The target was a DUF1493 family protein from Alphaproteobacteria, or possibly one domain of it. Its site comprised a helix bearing both charged and nonpolar side chains, the neighbouring strands and a connecting loop. The binder was an antibody Fv. All structures were predicted, and every effect was inferred by comparing modelled interfaces, without measurement.

Target sequence: MKTDFEHWLAAQFGETGPFTLFILLMKIGADDAVPLKSSYAHLIGDDMTWAEMRRLLDSAGTAWDGVAFFVGLGHAGGPLVDETARRRLRDVEADVKADPLTLNRGRFFDREGRHLQIDETAA

Starting design: VH: EVQLVQSGAEVKKPGASVKVSCKASGYSSNIYIIHWVRQAPGQGLEWIGGINNLFEPAVYRRKFQGRVTMTADTSTSTVYMELSSLRSEDTAVYYCAREHGDYGIQVWGQGTLVTVSS VL: DVQVTQSPSSLSASVGDRVTITCRSSQSLDDDDDNNYRSWYLHKPGKAPQLLIYEVSTRASGVPDRFSGSGSGTDFTLTISSLQPEDFATYYCMQSAGILVTFGQGTKVEIK

Predicted starting complex, target first:
Amino acid sequence: MKTDFEHWLAAQFGETGPFTLFILLMKIGADDAVPLKSSYAHLIGDDMTWAEMRRLLDSAGTAWDGVAFFVGLGHAGGPLVDETARRRLRDVEADVKADPLTLNRGRFFDREGRHLQIDETAA
Amino acid sequence: EVQLVQSGAEVKKPGASVKVSCKASGYSSNIYIIHWVRQAPGQGLEWIGGINNLFEPAVYRRKFQGRVTMTADTSTSTVYMELSSLRSEDTAVYYCAREHGDYGIQVWGQGTLVTVSS
Amino acid sequence: DVQVTQSPSSLSASVGDRVTITCRSSQSLDDDDDNNYRSWYLHKPGKAPQLLIYEVSTRASGVPDRFSGSGSGTDFTLTISSLQPEDFATYYCMQSAGILVTFGQGTKVEIK
Repeated sequence: MKTDFEHWLAAQFGETGPFTLFILLMKIGADDAVPLKSSYAHLIGDDMTWAEMRRLLDSAGTAWDGVAFFVGLGHAGGPLVDETARRRLRDVEADVKADPLTLNRGRFFDREGRHLQIDETAA
Repeated sequence: EVQLVQSGAEVKKPGASVKVSCKASGYSSNIYIIHWVRQAPGQGLEWIGGINNLFEPAVYRRKFQGRVTMTADTSTSTVYMELSSLRSEDTAVYYCAREHGDYGIQVWGQGTLVTVSS
Repeated sequence: DVQVTQSPSSLSASVGDRVTITCRSSQSLDDDDDNNYRSWYLHKPGKAPQLLIYEVSTRASGVPDRFSGSGSGTDFTLTISSLQPEDFATYYCMQSAGILVTFGQGTKVEIK
């Protein structure tokens, strides 16, 4: 059975084709969510399973509670060039650090690949 | 279909270095975990180290720390393992291998024979 | 480093025999570390290793049901319920913790 992540990936790829995925590992506290590590990847297909993604995230060596994904596209479509992707990653990380509600502009998943949403009223 | 194709056999003298390449094809992303494993004649499988090109640099078995470097070139989908200060006991077939989800190490390269002799 | 001791180092068996191979890890896998995995590989000369069992007891795709795995604590076991001619090979256990991997020394299963 497909997870929420896999459903999201298939829909996202169907809409845009290949894209850059910004990846933020998150620690979820009682009243905050804090980035632990970040990176980016280029996806040229839609068949990555949650099991594959989780294994890659777990190999980062940092305990994490959730993961946030954001999409980047070049001007003509497709993945961003690496220089632009690195700049955008820093911007996304800074935005999430400054305001955790930024996570709602992306896709946020728990360790089982289930969709999470940050509650605005808890702030 | 994911495939791993390694560079060809090498003959080296003691004290030299060798760099083995492992080119991946058929995957849907540029992120992966690659392991390097060797088998010396008459010996078992020996893990050398692994690389995750998404977050962290390579992790090496202590025995090889200081003699091995693993790098990735995402523009060519190629991972490299360089082993320095070669000794005769480093003669082995060297494999690269890729993890597939949580299913363990399923995809293996064809192996690269490295012979160290004077 | 985690150490894994595999036994026996070799055995002779006939087609139809039940074969049991055991590995012991210096670190217990009942630990709450999510990244501890145990698996079994088959290796024949001139071929790359083949995954048989992962996560202690789950058969890889295409692996016959005569292969089974079990274990807890420091010990894990591969059992071949009825040995077939194609099963004469060297078998390796493996334990991983994060990216770090340790193979057992191997068990050569030979025809009697």

Numbering is sequential along each chain; binder residues are marked heavy or light, and unmarked residues are the target's. Initially, heavy CDR-H1 lay along the strand and loop around His42, heavy CDR-H2 reached between strands and helix, and heavy CDR-H3 and light CDR-L3 met the helix. Each mutant was made from the best design so far, termed the baseline.

Carrying heavy N30Q+E56I+G101N, the binder was impaired in predicted binding. Heavy Gln30 lost the hydrogen bonds that asparagine had made to the His42 backbone, heavy Ile56 gave up a salt bridge with Lys37, and heavy Asn101 only grazed the target. Either polar loss could have been responsible.

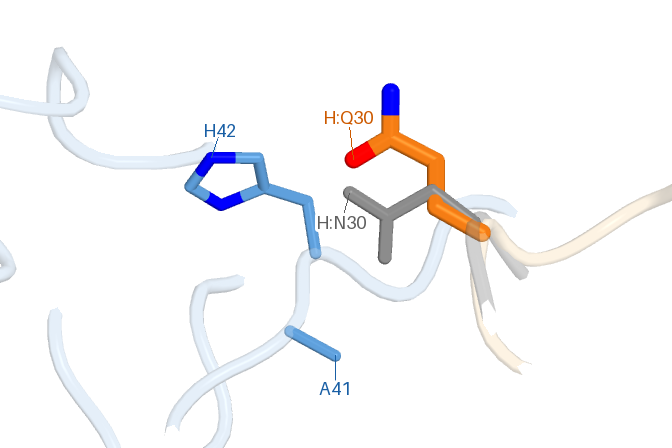
Heavy N30Q near Ala41 and His42, with the old side chain gray, the new one orange and target residues blue. Dashes in these pictures mark polar contacts in a single prediction; the text counts only contacts that most of the models share.

Relative to the baseline, heavy I31L+P57T greatly raised predicted affinity and was carried forward. Heavy Leu31 kept the contacts with Ala41, Met48 and Leu56 and added Leu43, while heavy Thr57 rested against Ala60, where proline had made no stable contact. The added packing apparently outweighed the loss of backbone hydrogen bonds from heavy Ser28 to Ile44 and Gly45.

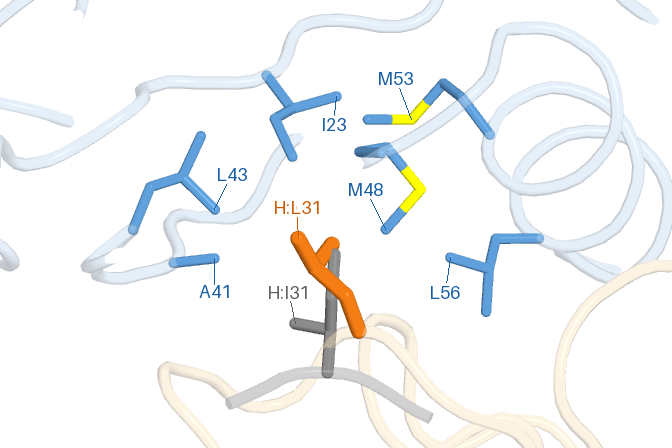
Heavy I31L among Ala41, Leu43, Met48 and Leu56.

Heavy H100M + light G98W seemed, in the model, to hurt binding. Methionine could not replace the hydrogen bond from heavy His100 to Glu52. Light Trp98 kept the backbone bond to Arg55 and leaned on Asp58, but light Ile99 left Ser59, so the extra bulk may have disturbed its loop.

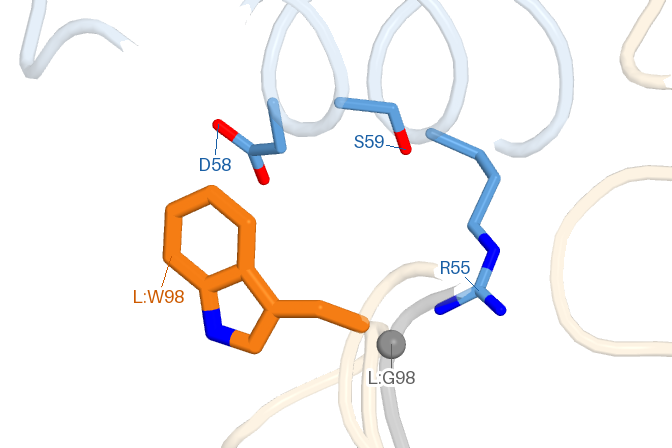
Light G98W beside Arg55, Asp58 and Ser59.

For heavy G101V + light N35Y+A97L, predicted binding was higher, and this mutant became the baseline. Heavy Val101 packed against Ala51, Glu52 and Arg55, covering helix surface that glycine had scarcely reached. Light Tyr35 retained a hydrogen bond to Asp58 and exchanged a backbone bond to Arg55 for packing; light Leu97 made no lasting contact. Fuller coverage of the helix plausibly explained the joint gain.

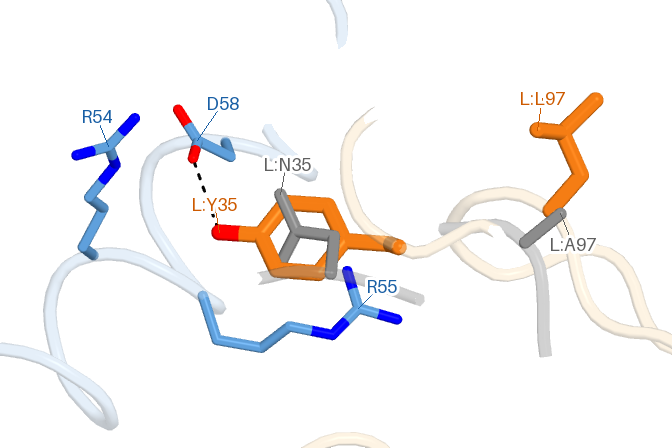
Light N35Y+A97L with Arg54, Arg55 and Asp58.

The binder was next modified through heavy N52L + light Y35H, and its predicted affinity fell sharply. Heavy Asn52 had hydrogen-bonded to Ser59 and to the backbone of Leu56 and Ser59, at the end of the helix; leucine, similar in size but nonpolar, could only pack there. Light His35 also lost contact with Arg55 and Asp58, and the pose shifted.

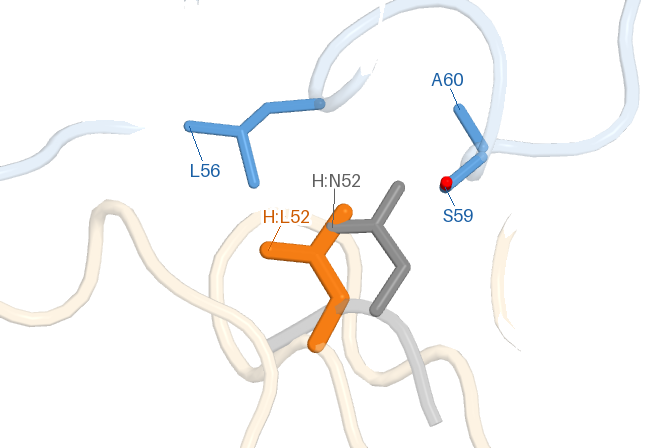
Heavy N52L beside Leu56, Ser59 and Ala60.

Carrying heavy F55S + light Y35Q, the binder was severely impaired in modelled binding. It could not be placed reliably, so its new contacts were unknown. Heavy Phe55 had lain between strands and helix against Leu25, Lys37, Ser38, Ser39, Leu57 and Ala60, a partly hydrophobic pocket that a small, polar serine would probably leave unfilled.

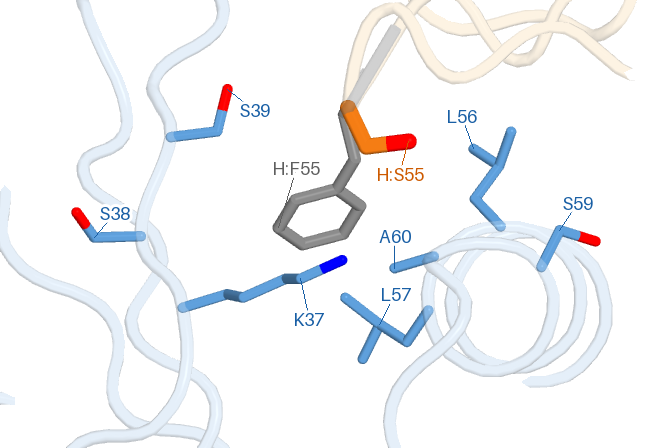
Heavy F55S with Lys37, Ser39, Leu57 and Ala60.

Against the baseline, heavy L54I+F55Y greatly lowered predicted affinity. Heavy Ile54 kept the backbone hydrogen bond to Ser39 but lost Ile23, and heavy Tyr55 retained the ring's contacts except Ser38. These modest changes hardly explained so large an effect, although the pocket may accommodate an added hydroxyl or altered branching poorly.

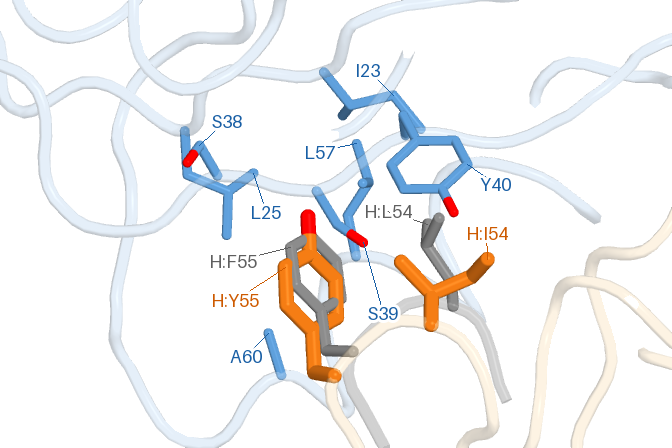
Heavy L54I+F55Y among Ile23, Leu25, Ser39 and Leu57.

Heavy I33P+T57N appeared to hurt predicted binding badly. Heavy Pro33 lost the packing of isoleucine against Arg55, whereas heavy Asn57 preserved the threonine's contacts with Ala60 and the Ser59 backbone and added Gly61. Proline, which also constrains the backbone, was the likelier cause, though it was not tested alone.

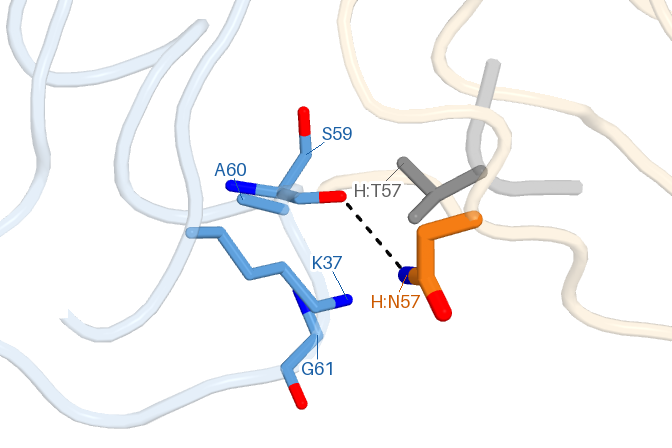
Heavy T57N near Ser59, Ala60 and Gly61.

For heavy T57F+G104A, computed binding was lower. Heavy Phe57 lay against Ala60 and Gly61 but lacked a hydroxyl for the hydrogen bond to the Ser59 backbone, and heavy Ala104 made no consistent contact. Heavy Asn52 also lost a bond to Ser59, suggesting that this end of the helix preferred polar partners.

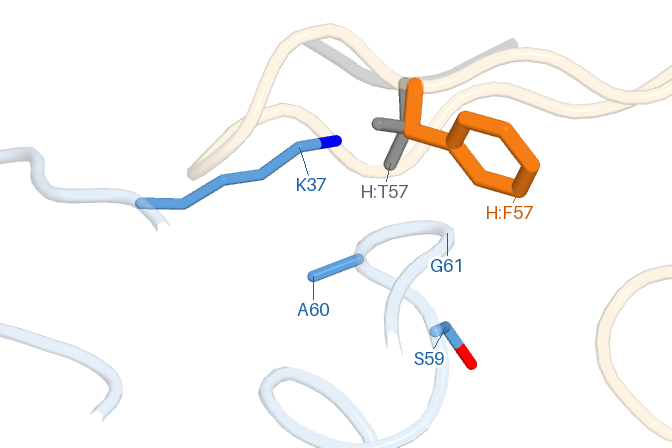
Heavy T57F near Ser59, Ala60 and Gly61.

When the binder was modified through light Y35E+I99E, its predicted affinity held steady, and the baseline was retained. Light Glu35 lost the tyrosine's contacts with Arg55 and Asp58, while light Glu99 traded packing against Ser59 for a salt bridge with Arg55. Loss and gain may have cancelled.

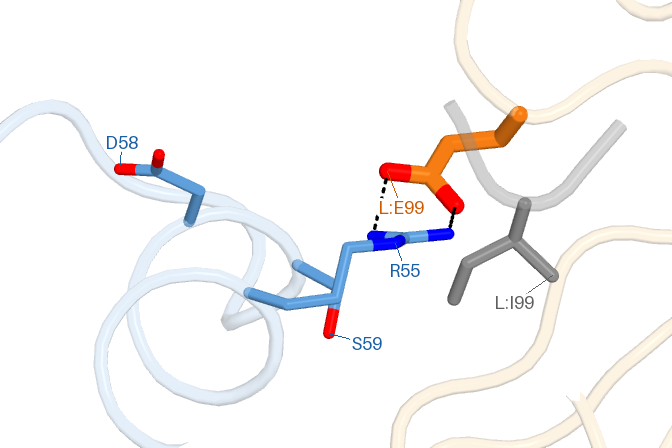
Light I99E beside Arg55, Asp58 and Ser59.

Carrying heavy Y27R+V101A, the binder was essentially unchanged in predicted binding, and neither substitution was kept. Heavy Arg27 formed salt bridges with Asp47 and Glu52, where tyrosine had merely brushed Ile44, but the shorter heavy Ala101 no longer reached Arg55. The new charge pairs may only have offset that loss.

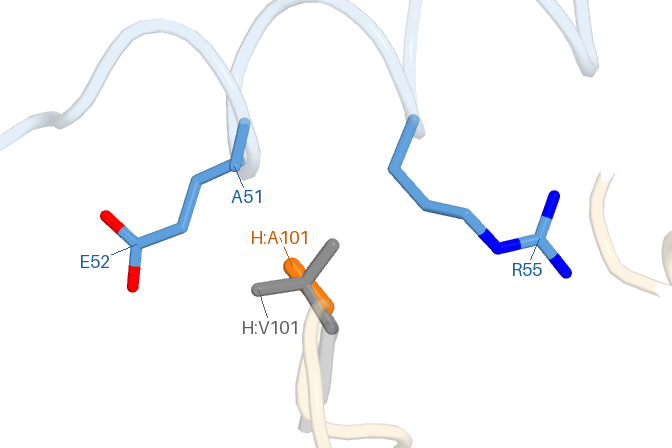
Heavy V101A facing Ala51, Glu52 and Arg55.

Compared with the baseline, heavy S29V+E99Q + light Y35E lowered expected affinity steeply. Heavy Gln99 reduced the salt bridge with Arg55 to a hydrogen bond, light Glu35 brought a negative charge near Asp58, and heavy Val29 lost a marginal contact with Met48. Light Y35E had been tolerated alongside an extra acidic partner for Arg55, which pointed to the importance of pairing that charge.

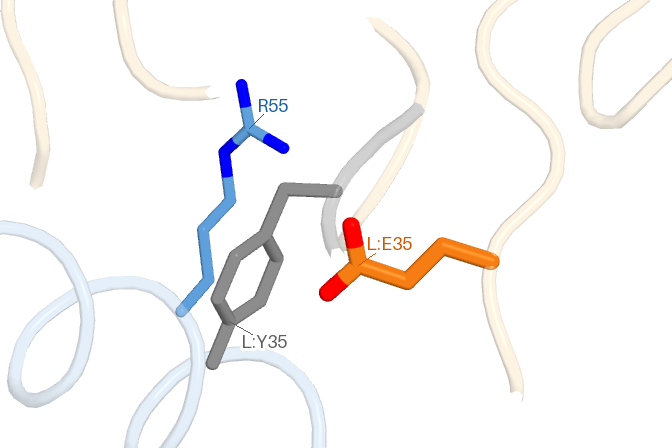
Light Y35E near Arg55, with the old binder laid onto the new pose.

Heavy S29F+E99Q seemed very damaging to modelled binding. Heavy Phe29 found no stable contact, and heavy Gln99 scarcely met Arg55. With light Tyr35 intact, this strengthened the case for the salt bridge, although heavy position 29 had changed in both mutants.

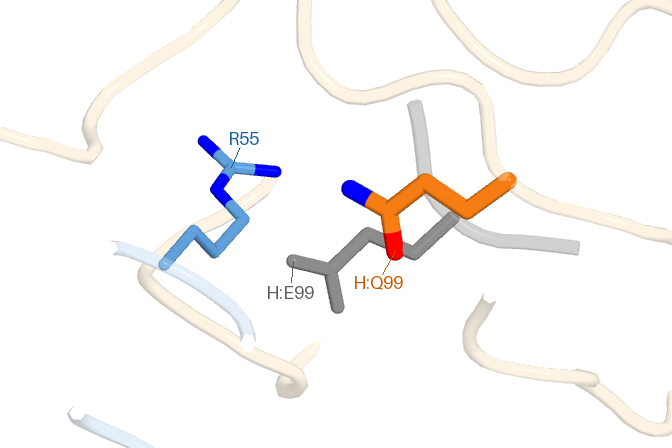
Heavy E99Q beside Arg55.

For heavy S28I + light Y35F, predicted binding was steady, and the baseline stood. Heavy Ile28 lost the hydrogen bond to Asp47, and light Phe35 left Asp58 to lie against Arg54 and Arg55. Neither hydroxyl seemed essential, perhaps because ring packing and a new bond from heavy Asn30 to the Tyr40 backbone compensated.

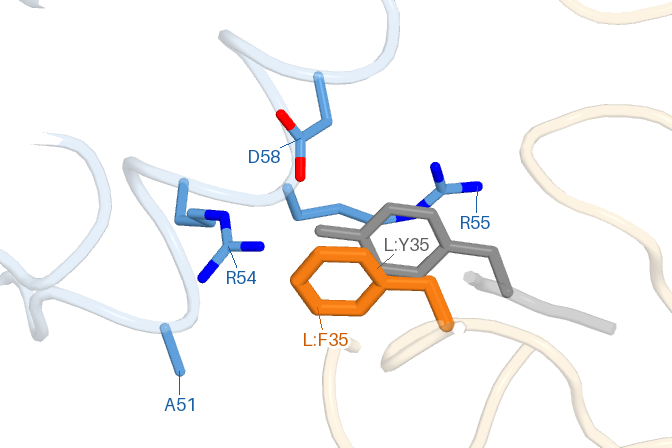
Light Y35F with Arg54, Arg55 and Asp58.

On modification through heavy I33F+F55N, the binder's computed affinity fell drastically. No reliable pose emerged from which to read contacts. Both mutants lacking an aromatic ring at heavy position 55 had behaved this way, although a bulky heavy Phe33 might also have crowded Arg55, against which isoleucine had rested.

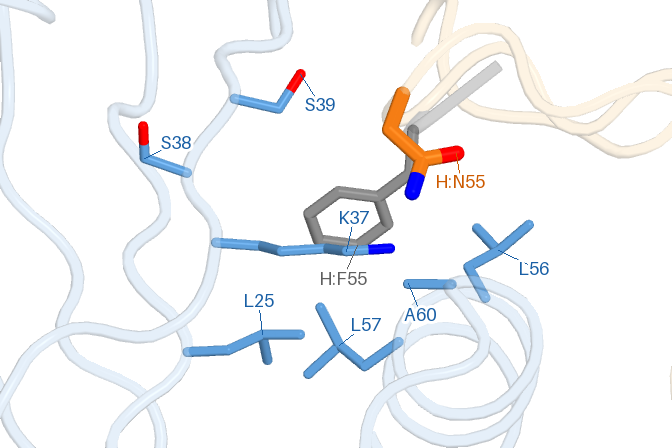
Heavy F55N with Leu25, Lys37, Leu57 and Ala60.

Carrying heavy L31I+N52Q + light G98Y, the binder was about level with the baseline in predicted binding and was not adopted. Heavy Ile31 touched the same residues as leucine, heavy Gln52 kept hydrogen bonds to Ser59 and the Leu56 backbone, and light Tyr98 added contacts with Asp58. Conserving side-chain chemistry appeared sufficient at both heavy positions, unless the tyrosine masked a loss.

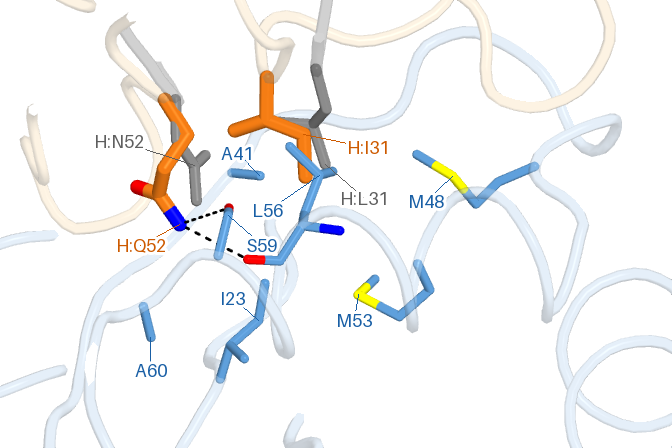
Heavy L31I+N52Q among Ala41, Met48, Leu56 and Ser59.

Relative to the baseline, heavy S29N+I34L raised predicted affinity and was kept. Heavy Asn29 only skimmed Glu52 and, like serine before it, Met48, while heavy position 34 had no stable contact before or after. Direct contacts did not explain the gain; a subtle loop adjustment was possible, since heavy Leu54 now also met Leu56.

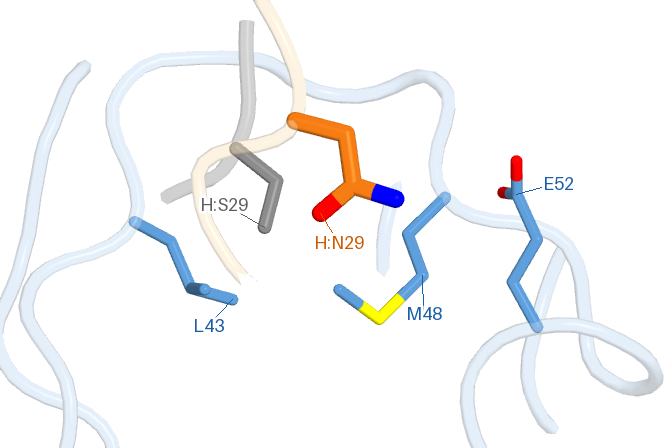
Heavy S29N near Leu43, Met48 and Glu52.

This mutant was the best overall, combining heavy S29N+I31L+I34L+P57T+G101V with light N35Y+A97L, and was predicted to bind far better than the starting design, with a confidently modelled interface.

Final design: VH: EVQLVQSGAEVKKPGASVKVSCKASGYSNNLYILHWVRQAPGQGLEWIGGINNLFETAVYRRKFQGRVTMTADTSTSTVYMELSSLRSEDTAVYYCAREHVDYGIQVWGQGTLVTVSS VL: DVQVTQSPSSLSASVGDRVTITCRSSQSLDDDDDYNYRSWYLHKPGKAPQLLIYEVSTRASGVPDRFSGSGSGTDFTLTISSLQPEDFATYYCMQSLGILVTFGQGTKVEIK

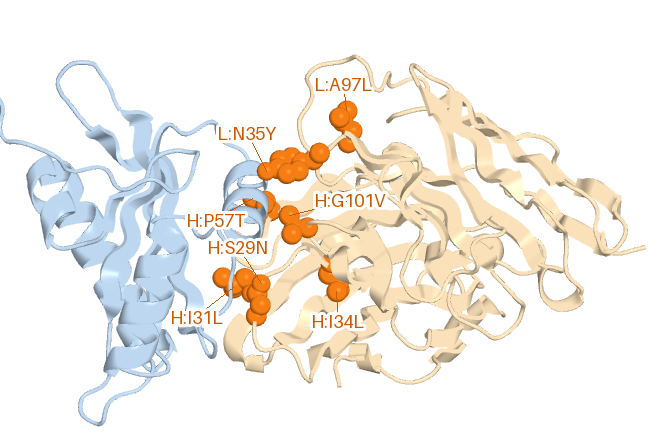
The final complex, with the target pale blue, the binder pale orange and side chains that differ from the start as orange spheres.

Overall, the predictions favored a hydrophobic core between strands and helix, formed by heavy Phe55, heavy Leu54 and an aliphatic residue at heavy position 31. Around Ser59 they favored hydrogen bonding, from an amide at heavy position 52 and from heavy Thr57. Arg55 was best served by an acidic partner, heavy Glu99, with packing from heavy Ile33, heavy Val101 and tyrosine or phenylalanine at light position 35, the last two positions being more forgiving. Although substitutions were only tested in combination, the predictions argued against shrinking the core ring or making it polar, neutralizing heavy Glu99, placing proline or a large ring at heavy position 33, and replacing the polar partners of Ser59 with nonpolar side chains.